Substitutions in a nanobody against RaiA

The target is the ribosome-associated translation inhibitor RaiA from a Planctomycetaceae bacterium.

Target sequence: MLIEISARHGHIGHRTQERIQGKIGKLLRFYNRLTSIEVTIDLGRRDNPEVEIRATLERHDDFVATYTAPSIVAAVAGAERKIEQQIRRYKDKKHKTRSSHRGGVPVRDFTPEVN

Starting nanobody, numbered sequentially: EVQLVESGGGLVQAGDSLRLSCTASGRSYFILADAWFRQAPGKEREFVSVIQWVLRSTDYADSVRGRFSISADSAKNTVYLQMNSLKPEDTAVYYCAVSSRVYVPGMYSESWYDHWGQGTQVTVSS

Structure prediction before any mutation:
Amino acid sequence: MLIEISARHGHIGHRTQERIQGKIGKLLRFYNRLTSIEVTIDLGRRDNPEVEIRATLERHDDFVATYTAPSIVAAVAGAERKIEQQIRRYKDKKHKTRSSHRGGVPVRDFTPEVN
Amino acid sequence: EVQLVESGGGLVQAGDSLRLSCTASGRSYFILADAWFRQAPGKEREFVSVIQWVLRSTDYADSVRGRFSISADSAKNTVYLQMNSLKPEDTAVYYCAVSSRVYVPGMYSESWYDHWGQGTQVTVSS
């Protein structure tokens, strides 16, 4: 598994780096079949950090999310949540396919949607 | 942009301990891995130890496993290599290195590391 984090047009302090490392570690624990995670942090707009996360899964198109927020940690958290939502939909699609092969009444609550 | 400075090398006797330090300074670099490499006279630089920050895991070359320990003090931007039970075979120039990338399991090749310190000499006499 490859993990890469890069920052452009600014400086990230060590405490903020630690918090970002923790957020990406959470994403790995959320879905351990990822083959790569690439994070790009753009600080060109001082009050609006923009973060892109690209998560790669074998035999699937990349999961890609971009999020802008007033702080670096908030931007990373927002992008990470969007990646998790995409992964959750992918996992739910696999689960529904298995359920449809059972021949019984589908269990409608196994894949709850969030707003 | 990042600068690495090693310290703590010296001349010691077999069985002694040393602690090496590597302090990072500079701008706009996101460190995901810190490593130690060493180069003995007439030999290629070889992997010693790595710490990977996202998974917070460590690894060691087989020749030093159980004797050496990698650790860090994030507040000081400093990574340490505690070297116990030193042997004459441990005589080398020790280098610290950093990367903004991690490959799990891995990071044993020099090519993964973007920035290197200047090295500190460790000499272990019989």
């Amino acid at each position: 598994m490859l993990i890469e984090i890069s920052a452009r047009h600014g400086h990230i302090g060590h405490r903020t780096q630690e918090r970002i490392q923790g957020k990406i570690g959470k994403l790995l624990r959320f879905y351990n079949r990822l083959t790569s995670i690439e994070v790009t942090i753009d600080l060109g707009r001082r009050d609006n950090p923009e973060v892109e996360i690209r998560a790669t899964l074998e035999r699937h198109d990349d999961f890609v999310a971009t999020y802008t927020a007033p702080s670096i940690v908030a931007a990373v958290a927002g992008a990470e949540r969007k990646i998790e939502q995409q992964i959750r939909r992918y996992k739910d699609k696999k689960h529904k396919t298995r359920s449809s092969h059972r021949g019984g009444v589908p269990v409608r609550d196994f894949t709850p949607e969030v707003n | 942009e990042v600068q690495l400075v090693e310290s703590g090398g010296g001349l010691v006797q077999a069985g002694d301990s040393l602690r090496l330090s590597c302090t990072a300074s500079g701008r706009s670099y996101f460190i995901l891995a810190d490593a130690w490499f060493r180069q003995a006279p007439g030999k290629e630089r070889e992997f010693v130890s790595v710490i990977q920050w996202v998974l917070r895991s460590t690894d060691y070359a087989d020749s030093v496993r159980g004797r050496f320990s990698i650790s860090a003090d994030s507040a000081k931007n400093t990574v340490y290599l505690q070297m116990n039970s030193l042997k004459p075979e441990d005589t080398a120039v020790y280098y610290c290195a950093v990367s903004s990338r991690v490959y799990v399991p891995g990071m044993y090749s020099e090519s993964w590391y973007d920035h290197w310190g200047q090295g500190t000499q460790v000499t272990v006499s019989s």

All structures and binding outcomes here were computed, and none came from an experiment.

The first candidate was M107Y, at a CDR3 methionine with no consistent target contact. Predicted affinity fell. The tyrosine found no partner either, and although binder V54 picked up target Q21, the contacts did not explain the drop.

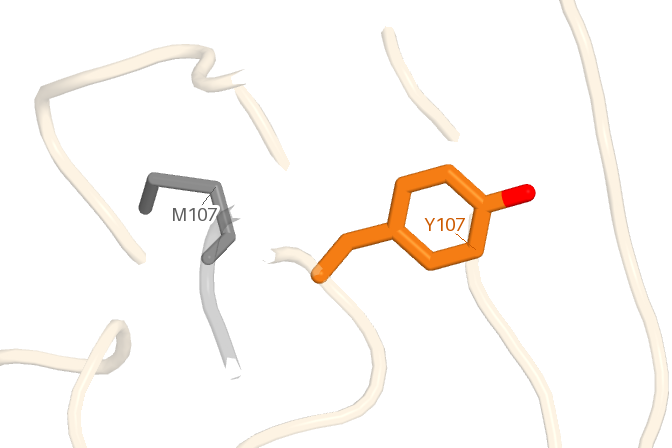
M107Y, with no target residue near enough to draw; close-ups show old side chains in gray, new ones in orange and target residues in blue. Each close-up shows one of several predicted models, with close polar atoms joined by dashes; the text follows the consensus of the predictions, so the two can differ.

F30R/I31L changed CDR1, where F30 lay against target I5, I12, Q17, I20 and Q21, and the I31 backbone hydrogen-bonded to Q21. Predicted binding diminished sharply, and the complex could not be modelled reliably. Putting a charge into a largely hydrophobic site was the likely cause, though I31L may have contributed.

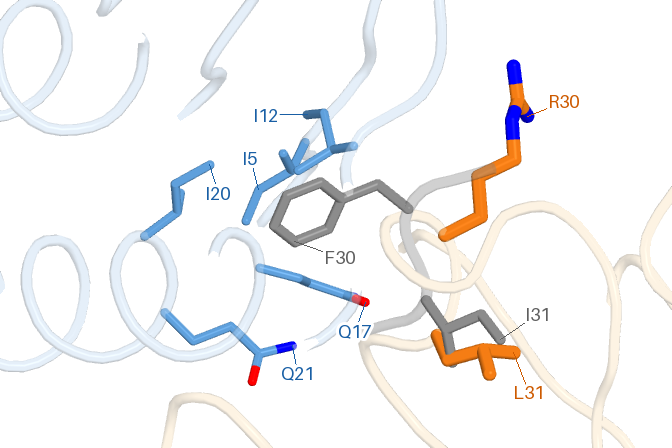
F30R/I31L with target I5, I12, Q17, I20 and Q21.

F30L put a smaller hydrophobic residue in that same site between the target's strand and helix. It was a poorer predicted binder. Leucine kept only target I5 and Q17, suggesting that it took the larger ring to fill the space.

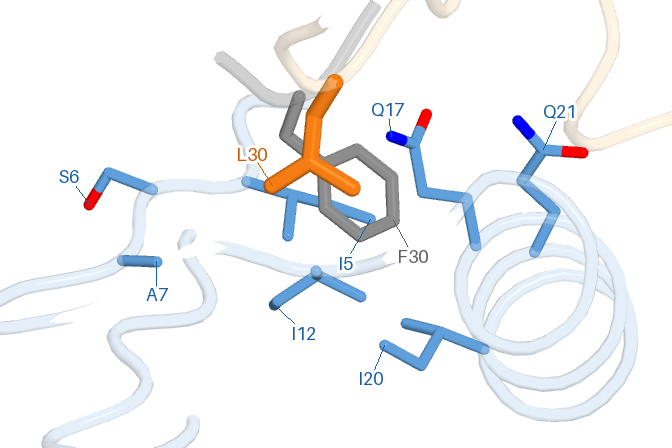
F30L with target I5, S6, A7, I12, Q17, I20 and Q21.

L32R replaced a CDR1 leucine resting on target strand residues I3, E4 and I5. Predicted affinity was much lower, with no dependable binding pose. Despite the nearby acidic E4, the two isoleucines probably made this a poor place for a charge.

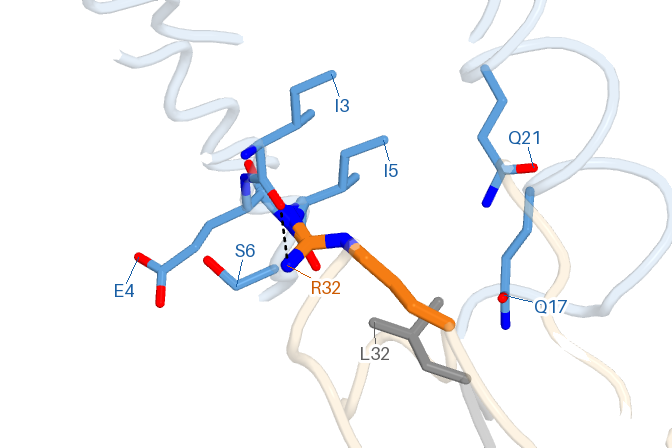
L32R with target I3, E4, I5, S6, Q17 and Q21.

Next came L55F/S100K. L55 in CDR2 touched target L28, while S100 in CDR3 made a backbone-to-backbone hydrogen bond with target I5. The pair was predicted to boost binding and became the working design. F55 covered G25 as well as L28, whereas K100 lost the bond and only grazed the strand. Glycine leaves room on a helix face for a ring, which may have helped, but this candidate could not separate the substitutions.

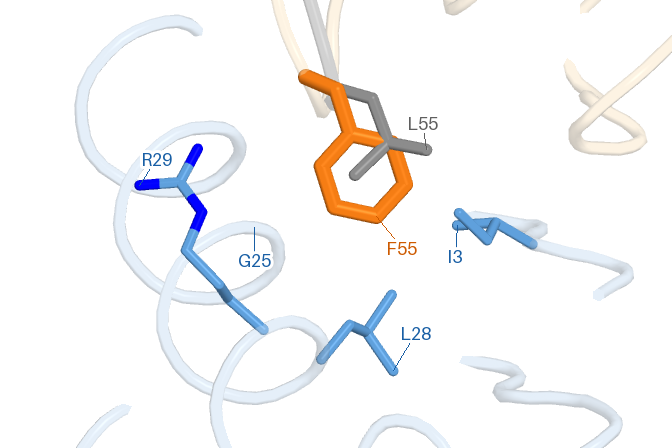
L55F with target I3, G25, L28 and R29.

Y103D replaced a CDR3 tyrosine lying on target M1 and L2. Predicted affinity dropped steeply. Aspartate hydrogen-bonded to the M1 backbone, but the ring's packing vanished, as did backbone bonds from binder V104 to target M1 and from binder S28 to target I12. A small charged group was presumably poor cover for these greasy residues.

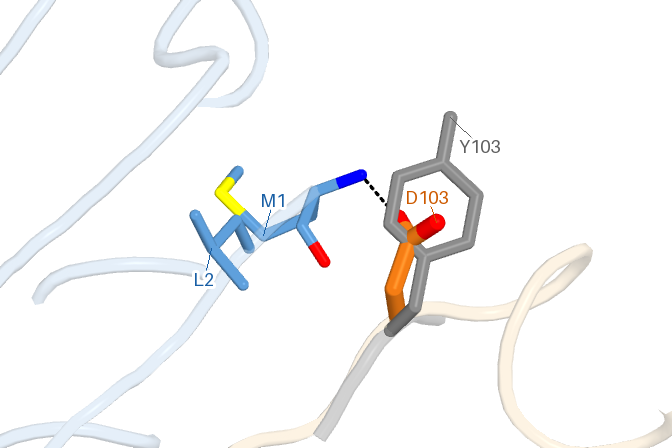
Y103D with target M1 and L2.

V102L enlarged a CDR3 residue that both packed against target I3 and paired with its backbone. Predicted affinity rose, and the substitution joined the working design. Leucine kept both interactions, while binder S28 lost its bond to target I12. The longer side chain may have fitted I3 more snugly, though no new contact showed this.

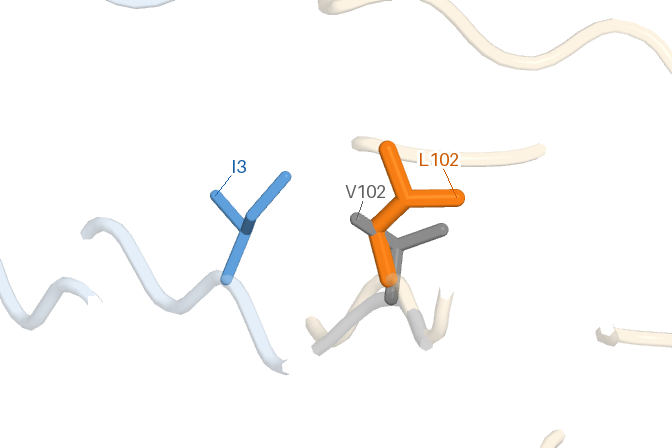
V102L with target I3.

P105E/M107Y altered two CDR3 residues that had no stable hold on the target. This candidate was inferior by the score. E105 gained a hydrogen bond to the target's M1 backbone, Y107 again found no partner, and binder Y103 slipped off M1. Since M107Y had already been unfavorable alone, the glutamate's effect was unclear.

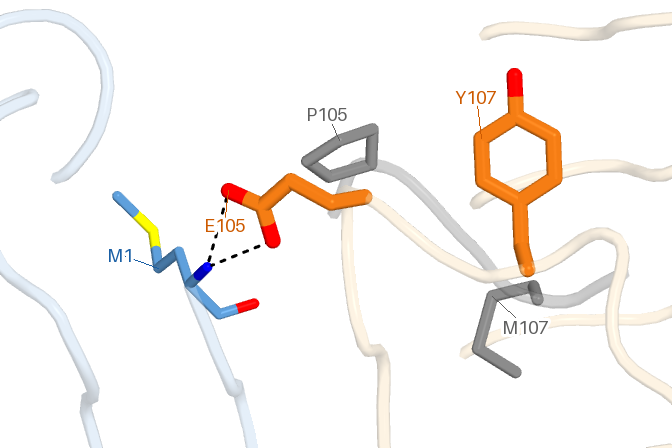
P105E/M107Y with target M1.

R101Y swapped out the CDR3 arginine that lay against target E4. It was predicted to diminish binding. Tyrosine touched both L2 and E4, but binder Y103 lost M1 and L2. The new ring may have displaced its neighbor, and it also removed a positive charge beside the glutamate.

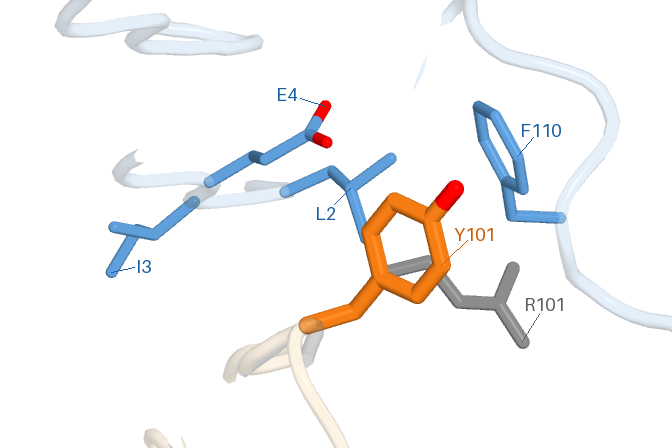
R101Y with target L2, I3, E4 and F110, the old binder overlaid on the new pose.

R101M offered target E4 a flexible, uncharged chain in place of the same arginine. The result was a poorer predicted binder. Methionine also reached L2 and E4, but binder Y103 left M1, and the backbones of binder I31 and F55 lost hydrogen bonds to target Q21 and R29, respectively. Ring bulk therefore seemed less important than arginine's charge or shape.

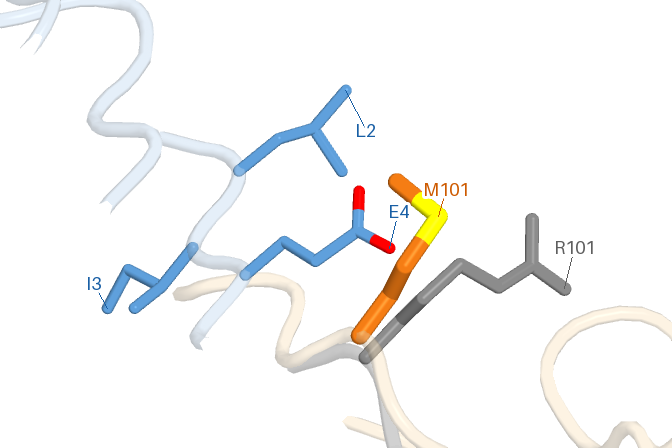
R101M with target L2, I3 and E4.

Y103F removed only the hydroxyl from the binder ring on target M1 and L2. Predicted affinity was lower. Phenylalanine kept both contacts, so they gave no explanation for the preference for tyrosine.

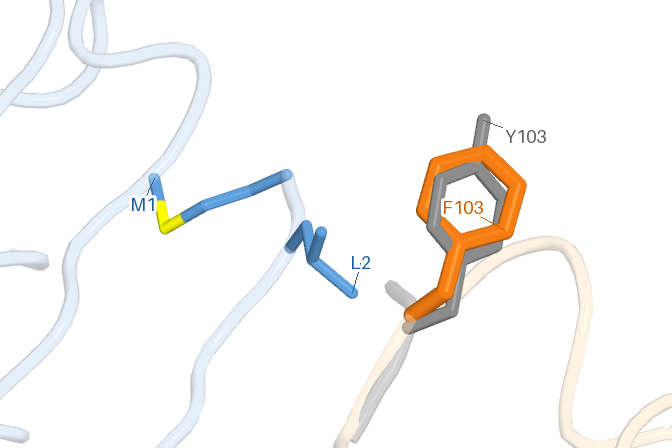
Y103F with target M1 and L2.

Y29S shrank a CDR1 residue whose backbone hydrogen-bonded to target Q17. It was superior by the score and was carried into the working design. Serine merely brushed Q17, so no added contact accounted for the gain. The tyrosine ring had made no steady contact, and removing it perhaps let the loop settle better.

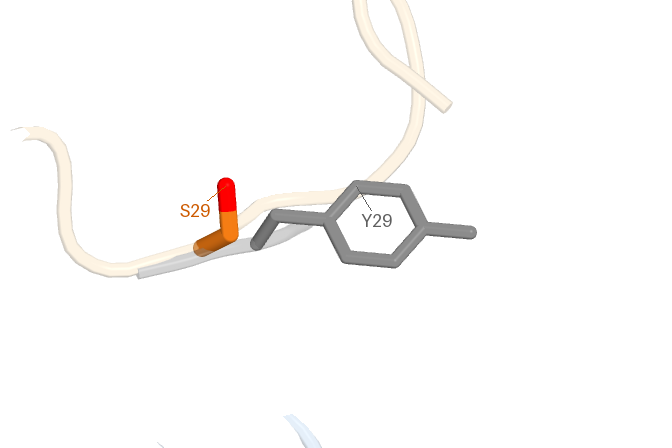
Y29S, with no target residue near enough to draw.

S57I/R101I changed a CDR2 serine with no regular target contact, together with the arginine on target E4. Predicted affinity fell heavily. I57 remained unengaged, and I101 touched L2 instead of E4. That fitted the apparent preference for arginine here, although S57I may have shared the blame.

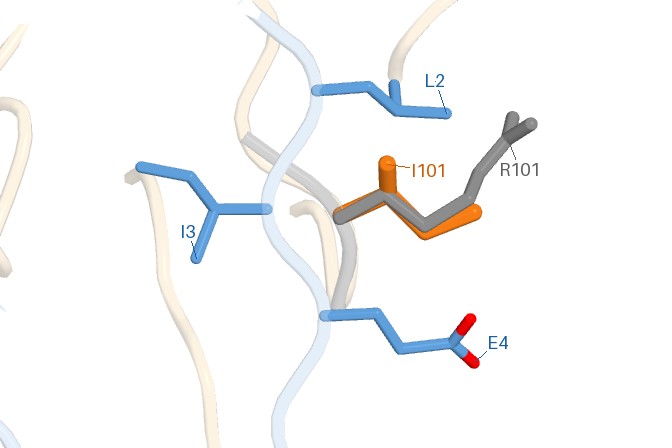
R101I with target L2, I3 and E4.

W53R/F55I altered CDR2, where W53 skimmed target Q21 and F55 by then covered I3, G25, L28 and R29. Predicted binding was essentially unchanged, and the working design stayed. I55 scarcely reached L28, and binder F30 lost target S6 and Q21. However, binder R53 and V54 settled against Q21, A75 reached target H14, and R101 reached target L2. These gains may have offset the losses.

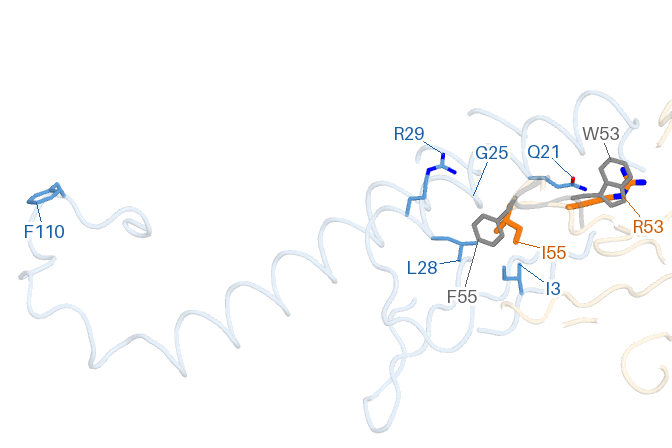
W53R/F55I with target I3, Q21, G25, L28, R29 and F110.

L102R replaced the binder leucine that packed and backbone-paired with target I3. It was a far poorer predicted binder. Arginine kept neither interaction and only grazed M1, L2 and I3. Binder F30, L32 and F55 also lost target S6, E4 and I3, respectively. A charge at this hydrophobic spot probably loosened the grip along the strand.

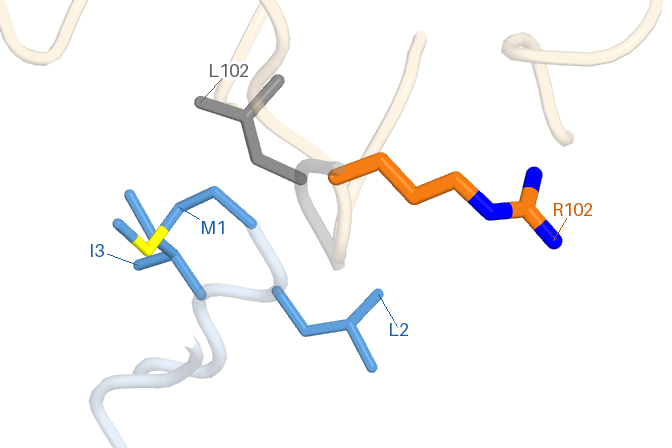
L102R with target M1, L2 and I3.

Y103F was tried again, now alongside S29, with the tyrosine touching only target M1. Predicted affinity was far lower. Phenylalanine touched M1 and L2, but binder V104 lost its backbone bond to M1. The hydroxyl may have helped position the loop, though the earlier Y103F candidate had declined without losing that bond.

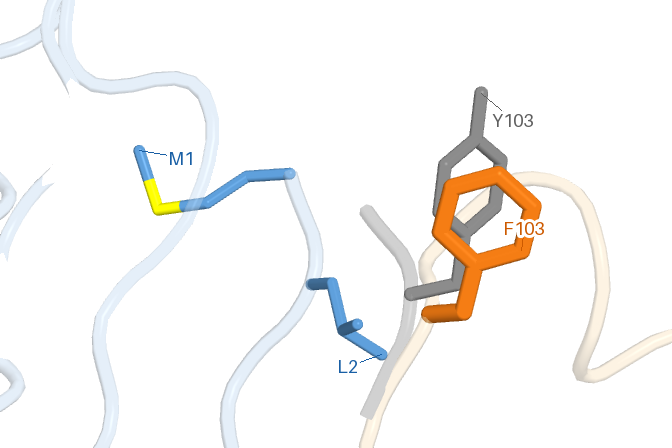
Y103F with target M1 and L2.

F55L restored the original leucine in place of the ring spanning target I3, G25, L28 and R29. Predicted affinity fell. Leucine made only glancing contact with L28, and binder F30 lost target S6. Binder V54 gained target Q21 and R101 gained target L2, apparently without making up the difference. This isolated a benefit of F55, probably its broader coverage, while the effect of S100K remained unknown.

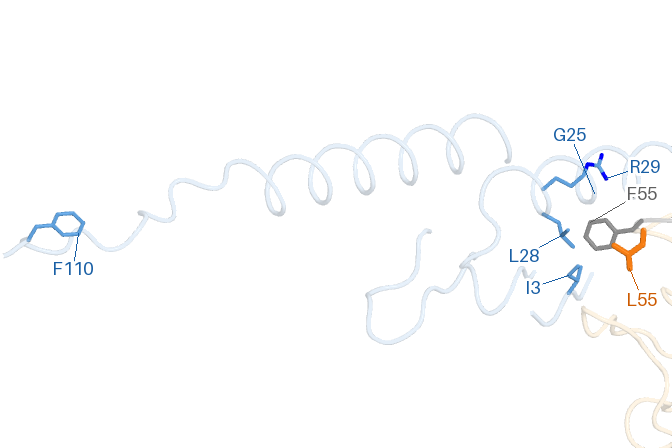
F55L with target I3, G25, L28, R29 and F110.

The best design overall was Y29S/L55F/S100K/V102L. It was a much better predicted binder than the starting nanobody, and its interface was modelled with confidence.

Final sequence: EVQLVESGGGLVQAGDSLRLSCTASGRSSFILADAWFRQAPGKEREFVSVIQWVFRSTDYADSVRGRFSISADSAKNTVYLQMNSLKPEDTAVYYCAVSKRLYVPGMYSESWYDHWGQGTQVTVSS

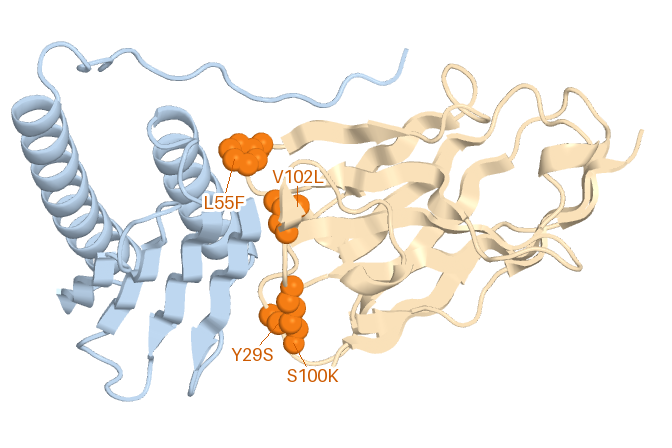
The final complex, with the target pale blue, the binder pale orange and side chains that differ from the start as orange spheres.

Taken together, the predictions favored a binder that paired with the target's N-terminal strand and covered the hydrophobic surface between that strand and the helix. In CDR3, L102 and V104 made backbone bonds to target I3 and M1, and leucine was preferred to valine at 102. Arginine was favored at 101, beside target E4, and tyrosine at 103, on target M1. In CDR1, the preferences were phenylalanine at 30, among target I5, I12 and I20, leucine at 32, on the strand, and serine over tyrosine at 29. In CDR2, phenylalanine at 55 outdid leucine across target G25, L28 and R29. Binder V54 on target I3 and I24, W112 on target L2, and S74 on target H14 and E18 completed the interface but were never varied.

The predictions argued against charged side chains at binder positions 32, 102 and 103, and probably 30. They also disfavored shrinking F30, trading R101 for a hydrophobic residue, removing the Y103 hydroxyl and placing tyrosine at 107. An extra hydrogen bond or contact was generally not favored when it came at the cost of existing packing or strand pairing.